A tyrosine on one of the target's helices is the landmark of this site, with the starting binder resting against its ring. The target is a DAGKc domain-containing protein, and the binder is a 65-residue minibinder. All structures and binding effects described here are inferred by computation, not observed.

Target sequence: MRRVALIYNPASGQHSARRDAAVREIMAALEEAGVFAEAFETGAPGSAMALAERAVSLGFDTVLACGGDGTVHEAVQSLVGTDIALGVVPLGTANALAADLGLIAPPAKVAGMLLQAAPTRVAVGRIYFTDQSKNPASRYFVVAAGIGADALLMSRLDARLKRRLGYVLYLIEAIRIWATSSFPLFEAVLPANGNGGSRVVDVSQLLAVRVRSFGGALRRLAPGASLRNGSLSLLAFKTQSRLRYLMFLLAAVTGTHTFRREVELMETPSIECRARAGSREALFVEADGEVLGSLPVRLEVVPHSLTLLVPPGAQP

Starting binder: GMTKAERLLAAAQEKYPEELKQMNYEDRMEFIIEEVLDPNEALTKDEYDELADLLFAAYLRELAA

Computed backbone of the complex, before any changes:
Amino acid sequence: MRRVALIYNPASGQHSARRDAAVREIMAALEEAGVFAEAFETGAPGSAMALAERAVSLGFDTVLACGGDGTVHEAVQSLVGTDIALGVVPLGTANALAADLGLIAPPAKVAGMLLQAAPTRVAVGRIYFTDQSKNPASRYFVVAAGIGADALLMSRLDARLKRRLGYVLYLIEAIRIWATSSFPLFEAVLPANGNGGSRVVDVSQLLAVRVRSFGGALRRLAPGASLRNGSLSLLAFKTQSRLRYLMFLLAAVTGTHTFRREVELMETPSIECRARAGSREALFVEADGEVLGSLPVRLEVVPHSLTLLVPPGAQP
Amino acid sequence: GMTKAERLLAAAQEKYPEELKQMNYEDRMEFIIEEVLDPNEALTKDEYDELADLLFAAYLRELAA
Repeated sequence: MRRVALIYNPASGQHSARRDAAVREIMAALEEAGVFAEAFETGAPGSAMALAERAVSLGFDTVLACGGDGTVHEAVQSLVGTDIALGVVPLGTANALAADLGLIAPPAKVAGMLLQAAPTRVAVGRIYFTDQSKNPASRYFVVAAGIGADALLMSRLDARLKRRLGYVLYLIEAIRIWATSSFPLFEAVLPANGNGGSRVVDVSQLLAVRVRSFGGALRRLAPGASLRNGSLSLLAFKTQSRLRYLMFLLAAVTGTHTFRREVELMETPSIECRARAGSREALFVEADGEVLGSLPVRLEVVPHSLTLLVPPGAQP
Repeated sequence: GMTKAERLLAAAQEKYPEELKQMNYEDRMEFIIEEVLDPNEALTKDEYDELADLLFAAYLRELAA
């Protein structure tokens, strides 16, 4: 790590002055260690991706994504397939990757841990979809990709309203979706594994997870989730019942983890998801919180595709 | 005894009760890590997850009040 680009959003959250101070503190620690550091401020959604691409072209050897999982997600898109290292600085609302890496700490401590970190080649998820312009597209993901109610929720939330209303808006929309959704089924098609043809499973929600930092019961449902794992770790909900979804929520909150039979755990190198024959209901798809579009999609793991700064003792 | 996550939330509520009430759930987590956690410490994954659960439960109790 010799030339470091720090990408952050100074206007994120309610306390933007603290974000600027945190980034300056990190830069000071890097410069004290003899590392050249330059900050790049994001302005709009998608701008971290463009800034990371610029950092690659300008000869930086490291990009620090200074934000939450969304900033990491954008930077990853430009860094996959390069030798440029990604470091994570948890200055966002959701920091699942940083938590898995043990980087949840005050800014100066984070800088110290990243200075001691080892560049490690990791595997990322990739989702292929059709964008709104009807063109083939893909996105990488390092936290999770989802199909169903979680993607629908994200499609209905406006970032400006989220900042003003906070977590209450998420709860209101989640309750409304739970009360009004039919939880439409779609087909998840697993590849043949040499024992015959492909397997088709009807599901109402699919999550492909790369990290283990989920609260409560969900962190125990994906024990194979890892950025070193060459297979997708999938959580598949097979029910359309509002009552069973409510019971799963209550079980997760109360720590009563007896309902695992309603969620199938799958490991596969790839999976295709498509609408059921005759279905006209739109099923949204998201990756790392970015709403991408609708079915059909294909998900896979891309091995050894991202260089990640892993602190000593961390297990990505 | 109390876990590290429990101690952090209790310390934050004792030192900064009015500041926390003015923050949404997401900003409270960031604040605790930056202003309450010892500058030389990092949270383990389990500690971070526990603090998030405790903070969410506290936030829901405030909404219900």

That tyrosine is the target's Tyr167. The binder meets the site with helix 3, helix 4 and the loop between them. Every mutation is in the binder, and each variant is compared with its parent, the best design up to that point.

## Variant 1: positions 39 and 43

Is P39Y/L43I predicted to leave affinity intact?

Result: No, predicted affinity drops sharply, and the starting design remains the parent. In the binder's loop, Pro39 only grazes the target, while Leu43 packs against target Ile104 and hydrogen-bonds to it backbone to backbone. The variant has no reliable modelled pose. Losing proline's rigidity or branching the side chain near the backbone at 43 could each disturb the loop.

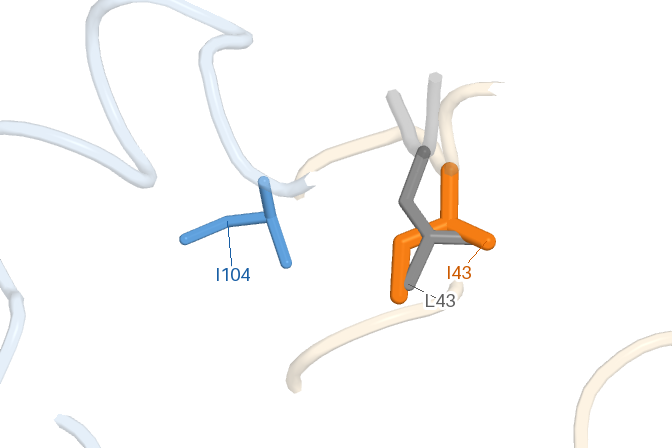
L43I beside target Ile104, with the old side chain in gray, the new one in orange and the target in blue. Here and below, any dashes link polar atoms that lie close in one sampled model; the text goes by what most predictions agree on, which may be fewer bonds.

## Variant 2: positions 35 and 56

Is E35W/F56G modelled as affinity-enhancing, affinity-reducing or affinity-neutral?

Result: Strongly affinity-reducing in the model, so the parent stays. Binder Glu35 brushes target Arg18, and Phe56 on helix 4 lies against target Tyr167. The variant cannot be placed with confidence. Glycine removes an aromatic contact and tends to destabilise helices, though the bulky tryptophan may also be responsible.

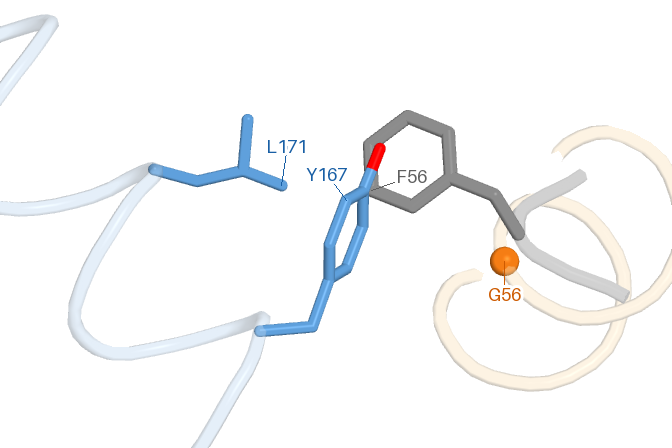
F56G with target Tyr167 and Leu171.

## Variant 3: positions 35 and 59

Would E35W/Y59M be expected to bind less well than the parent?

Result: Yes, far less well by prediction, and it is dropped. Binder Glu35 and Tyr59 make only glancing contact with target Arg18 and Val168, respectively, and again no dependable pose emerges. The shared Trp35 is a natural suspect, but it is never tested alone.

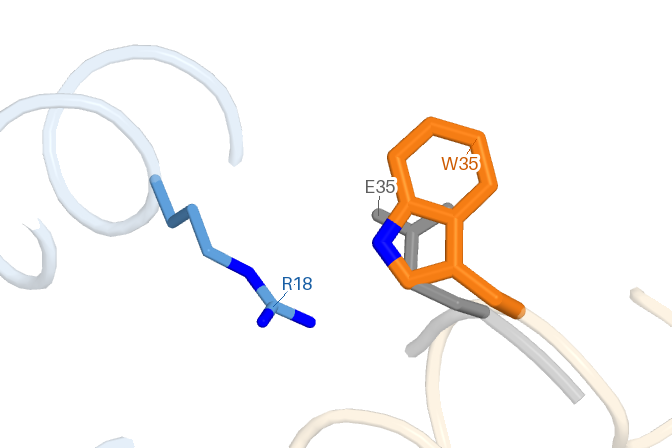
E35W with target Arg18.

## Variant 4: positions 34 and 35

Which word fits the predicted binding of E34Q/E35D, stronger or weaker?

Result: Stronger, in the model, and this becomes the parent. On helix 3, the salt bridge to target Arg18 passes from Glu34 to the new Asp35. The neutral Gln34 packs against both Arg18 and target Pro107. The pair thus keeps a charge partner for the arginine while adding packing, which may explain the gain.

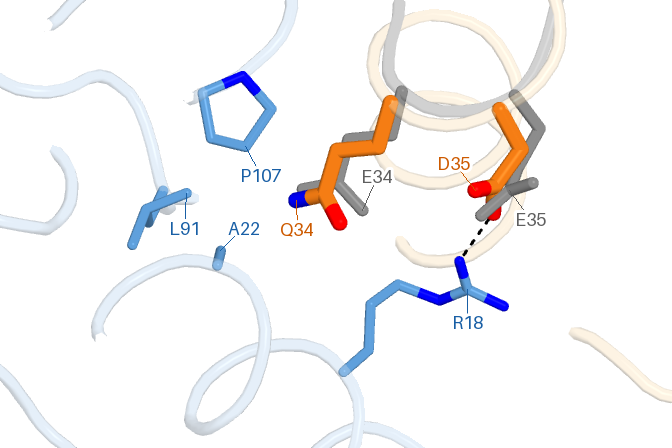
E34Q/E35D among target Arg18, Ala22, Leu91 and Pro107.

## Variant 5: positions 24 and 37

Does N24D/L37M leave the computed affinity unchanged?

Result: No, computed affinity actually increases, and both mutations are carried forward. Binder Asn24 hydrogen-bonds to the backbone of target Arg164, whereas Asp24 uses its own backbone to bond with target Gln14. In the loop, Met37 covers target Pro106 as leucine does.

Elsewhere, binder Glu26 and Tyr48 gain hydrogen bonds to target Thr93 and Asn95, respectively, and Glu30 settles against target Leu91. The benefit may lie in a better overall fit, with neither mutation separable from the other.

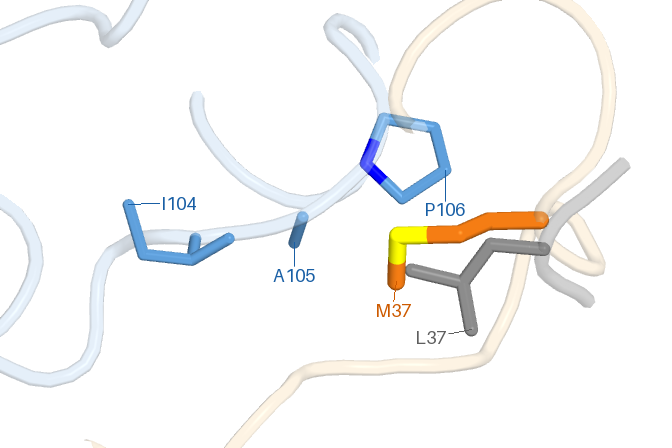
L37M with target Ile104, Ala105 and Pro106.

## Variant 6: positions 25 and 26

Do the predictions class Y25F/E26D as enhancing, reducing or neutral for affinity?

Result: Affinity-reducing, as predicted, so it is set aside. On helix 3, Phe25 still meets target Tyr167 despite lacking the hydroxyl. The shorter Asp26 stays against target Thr93 but gives up the backbone hydrogen bond to it and the contact with Tyr167. Binder Glu30 also loses packing on target Arg19 and Leu91, suggesting that the helix sits less snugly.

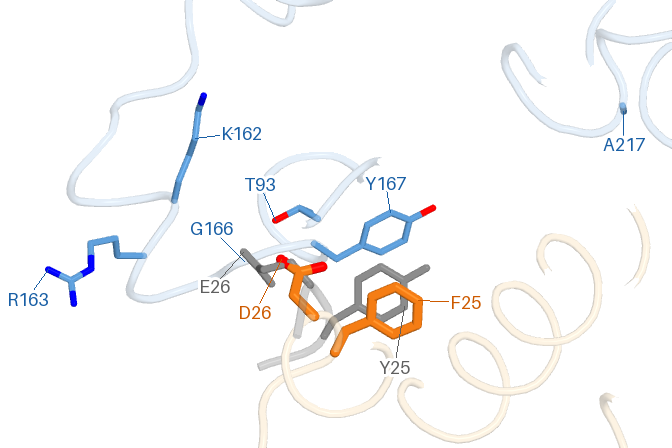
Y25F/E26D near target Thr93, Lys162, Arg163 and Tyr167.

## Variant 7: positions 27 and 56

Would D27Y/F56Y bind less well than the parent in the model?

Result: No, it is expected to bind about as well, and the parent is retained. Tyr27 on helix 3 keeps the aspartate's contact with target His15 and also reaches Ala11. On helix 4, Tyr56 holds target Tyr167 but loses the phenylalanine's contact with Leu171. The changes may offset each other, or both may matter little.

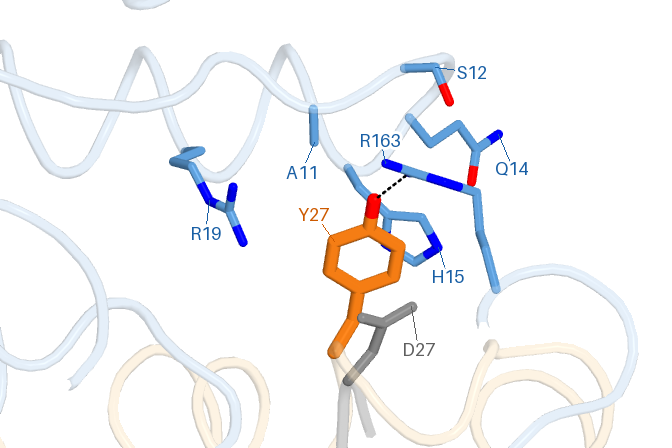
D27Y near target Ala11, Gln14 and His15.

## Variant 8: positions 25 and 26

Is the modelled binding of Y25W/E26R stronger or weaker?

Result: Weaker, by prediction, and the parent stands. Trp25 keeps the contact with target Tyr167. Arg26 loses the glutamate's contact with that ring and its backbone bond to target Thr93, and brings positive charge close to target Lys162. Farther away, binder Asp49 loses a hydrogen bond to target Ser213, while Asp46 gains a salt bridge with target Arg219. Either charge repulsion or the larger ring could be shifting the binder.

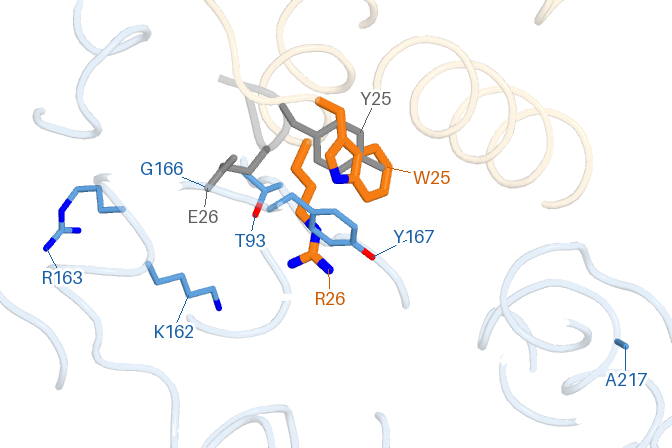
Y25W/E26R near target Thr93, Lys162, Arg163 and Tyr167.

## Variant 9: positions 27 and 41

Is affinity expected to remain intact after D27E/E41F?

Result: No, predicted affinity falls steeply, and neither mutation is kept. Glu27 adds target Gln14 to the existing His15 contact, while Phe41 stays at the fringe of the interface, like the glutamate it replaces. Binder Glu26 loses its backbone bond to target Thr93, and Glu30 and Lys45 lose some packing. The contacts of the mutated residues themselves do not explain so large a fall.

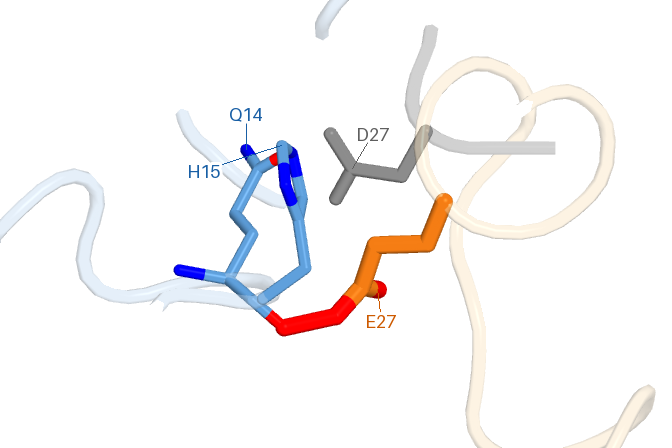
D27E with target Gln14 and His15.

## Variant 10: positions 46, 48 and 60

Which category fits D46E/Y48W/L60I in the model: affinity-enhancing, affinity-reducing or affinity-neutral?

Result: Affinity-reducing, by a wide predicted margin, so the parent stays. All three mutations lie on helix 4, where positions 46 and 60 have little or no target contact before or after. Tyr48 packs against target Ala99 and Ile104 and hydrogen-bonds to Asn95. Trp48 preserves the packing but not the bonding, plausibly because it lacks the hydroxyl. Helix 3 loses contacts too.

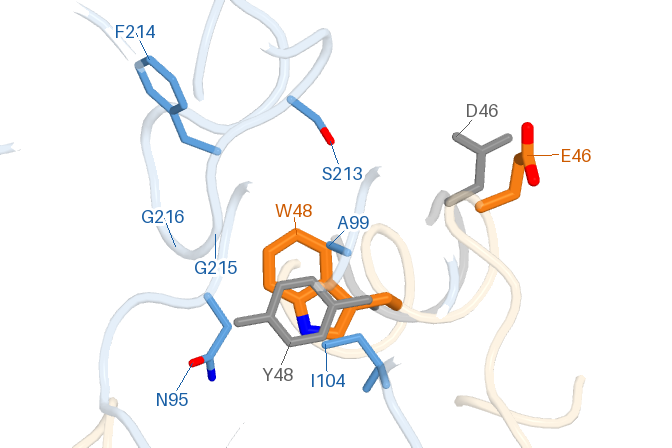
D46E/Y48W near target Asn95, Ala99, Ile104 and Ser213.

## Variant 11: positions 25 and 30

Is Y25R/E30M predicted to bind less well than the parent?

Result: Yes, less well in the model, and it is not adopted. Arg25 still lies against target Tyr167, though without an aromatic ring of its own. Met30 packs against target Arg18 and Leu91 but cannot replace the glutamate's salt bridge with Arg19. Hydrogen bonds from binder Glu26 and Tyr48 also disappear. The missing charge pair is a reasonable, though unisolated, cause.

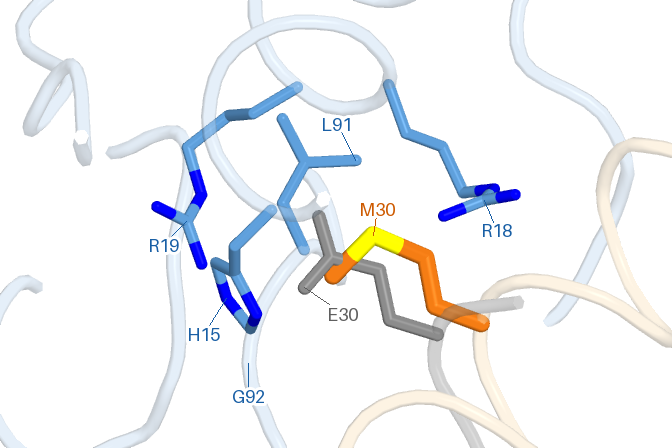
E30M near target Arg18, Arg19 and Leu91.

## Variant 12: positions 26 and 38

Does E26R/D38S give stronger or weaker computed binding?

Result: Neither; predicted binding is about equal, and the parent is unchanged. This time Arg26 preserves the glutamate's contacts with target Thr93 and Tyr167. It also hydrogen-bonds to the backbone of target Lys162, perhaps offsetting the like charge of nearby Arg163. Loop position 38 only skims target Pro106 with either side chain. Arginine at 26 can therefore be tolerated, which casts some suspicion on Trp25 in variant 8.

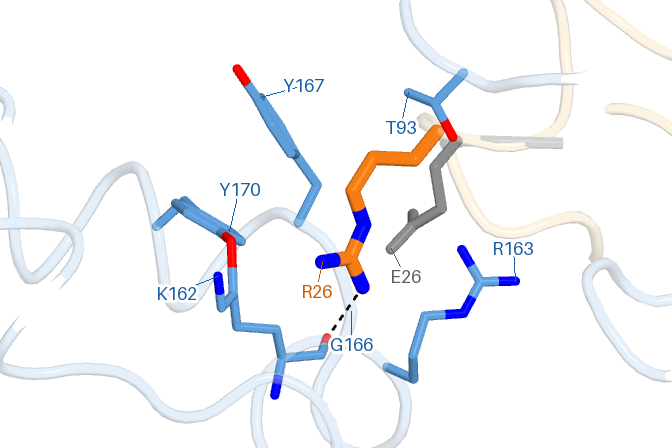
E26R near target Thr93, Lys162, Arg163 and Tyr167.

## Variant 13: positions 26, 31 and 42

Does E26D/F31V/A42V leave the modelled affinity where it is?

Result: No, modelled affinity rises, and this becomes the parent. Asp26 again gives up the Thr93 hydrogen bond and the Tyr167 contact, but here it forms a salt bridge with target Lys162. Val31 packs against target Arg18 as phenylalanine does. In the loop, where Ala42 makes only light contact, the larger Val42 packs against target Lys109 and Met113.

The added packing and charge pair could both help. Since E26D also appears in the less favorable variant 6, its value may depend on its neighbors.

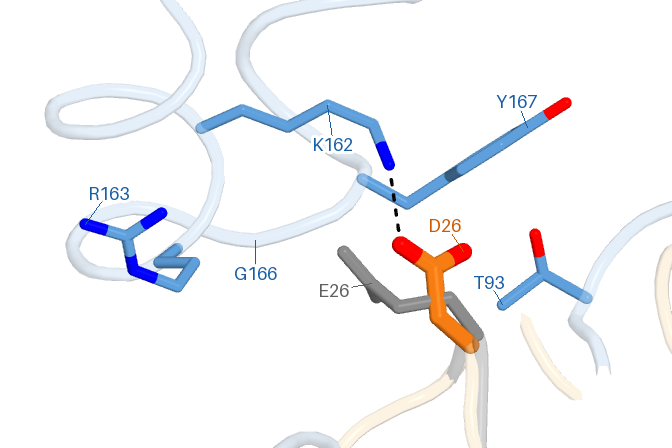
E26D near target Thr93, Lys162, Arg163 and Tyr167.

## Variant 14: positions 43 and 48

Is the expected effect of L43V/Y48V on affinity enhancing, reducing or neutral?

Result: Heavily affinity-reducing, according to the model, and the parent holds. Val43 retains both the backbone bond and the packing with target Ile104. Val48 also touches Ile104, but loses the tyrosine's contact with target Ala99 and its hydrogen bond to Asn95. Binder Val42 slips off target Met113, and new polar contacts from Asp24 do not compensate. Together with variant 10, this suggests that position 48 needs both reach and a hydroxyl.

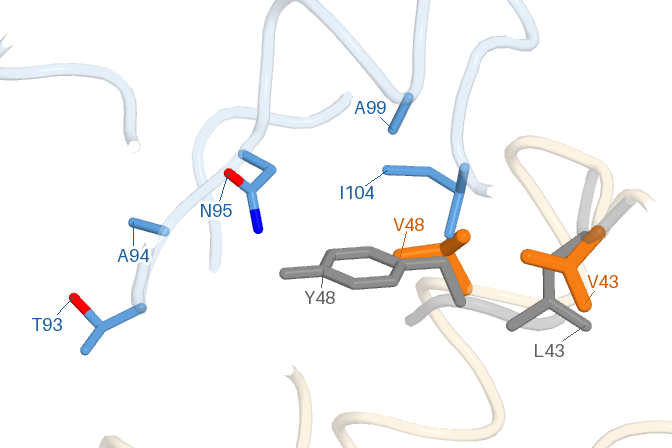
L43V/Y48V near target Asn95, Ala99 and Ile104.

## Variant 15: positions 30 and 41

Would E30I/E41K bind less well than the parent, as computed?

Result: Yes, it is predicted to bind far less well and is discarded. Binder Glu30 forms a salt bridge with target Arg19, and Glu41 sits loosely beside target Lys109. No trustworthy pose is found for the variant. Isoleucine cannot pair with arginine, and Lys41 could repel Lys109, so either may contribute.

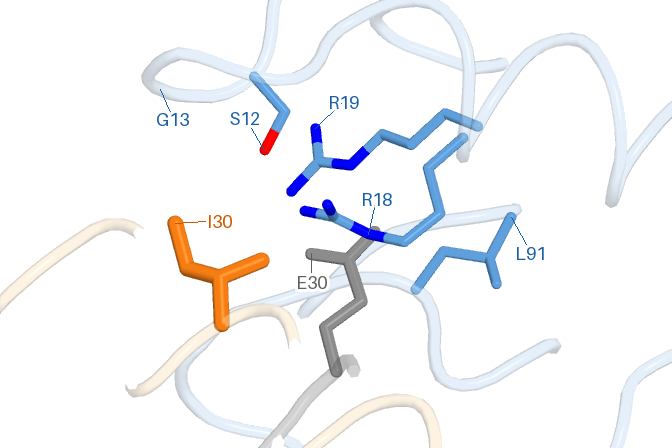
E30I laid onto the earlier design's pose, near target Arg18, Arg19 and Leu91.

## Variant 16: positions 27, 40 and 42

Is D27E/N40W/V42I expected to make binding stronger or weaker?

Result: Much weaker, by prediction, so the parent is kept. Where Asp27 only brushes the target, Glu27 packs against His15 and forms a salt bridge with Arg18. In the loop, position 40 stays marginal as tryptophan, and Ile42 keeps the valine's contacts with target Lys109 and Met113. These contacts do not account for the loss. D27E recurs from variant 9, but is never isolated.

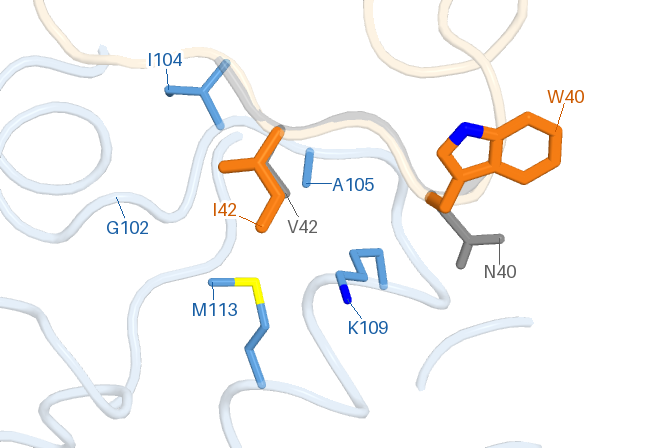
N40W/V42I near target Ile104, Lys109 and Met113.

## What the target wants

The best design is variant 13, which carries N24D/E26D/F31V/E34Q/E35D/L37M/A42V. It has a confidently modelled interface and is predicted to bind far better than the starting design.

Final binder: GMTKAERLLAAAQEKYPEELKQMDYDDRMEVIIQDVMDPNEVLTKDEYDELADLLFAAYLRELAA

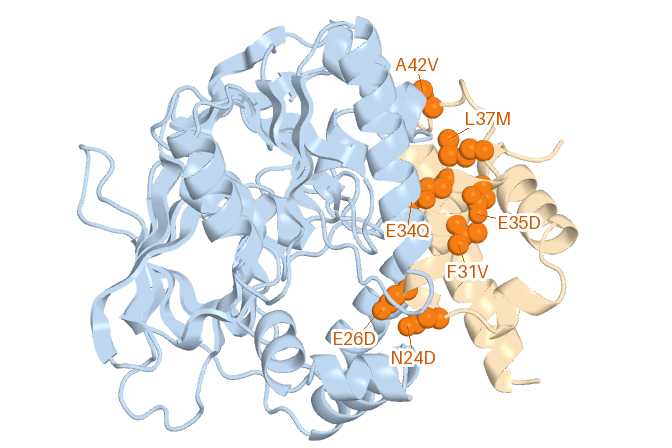
The final complex, with the target in pale blue, the binder in pale orange and side chains that differ from the start as orange spheres.

The predictions favor aromatic binder residues around target Tyr167, supplied by Tyr25, Phe56 and Tyr59. They also favor nonpolar cover for the target's Ile104, Ala105, Pro106 and Met113, from binder Ile33, Met37, Val42 and Leu43, with the backbone of Leu43 bonded to Ile104. Tyrosine suits binder position 48, where it packs against target Ala99 and Ile104 while hydrogen-bonding to Asn95.

The target's basic residues are matched by acids: binder Asp26 with Lys162, Glu30 with Arg19, and Asp53 with Arg219. Near target Arg18, the model prefers Gln34 and Asp35 as a pair, although the Asp35 salt bridge is not among the main contacts of the final design.

The predictions argue against replacing Tyr25, Leu43 or Tyr48, and against a nonpolar residue at 30, glutamate at 27, tryptophan at 35, glycine at 56, or new aromatic residues at loop positions 39 to 41. Each of these is tested only alongside other mutations, so the cautions remain inferences.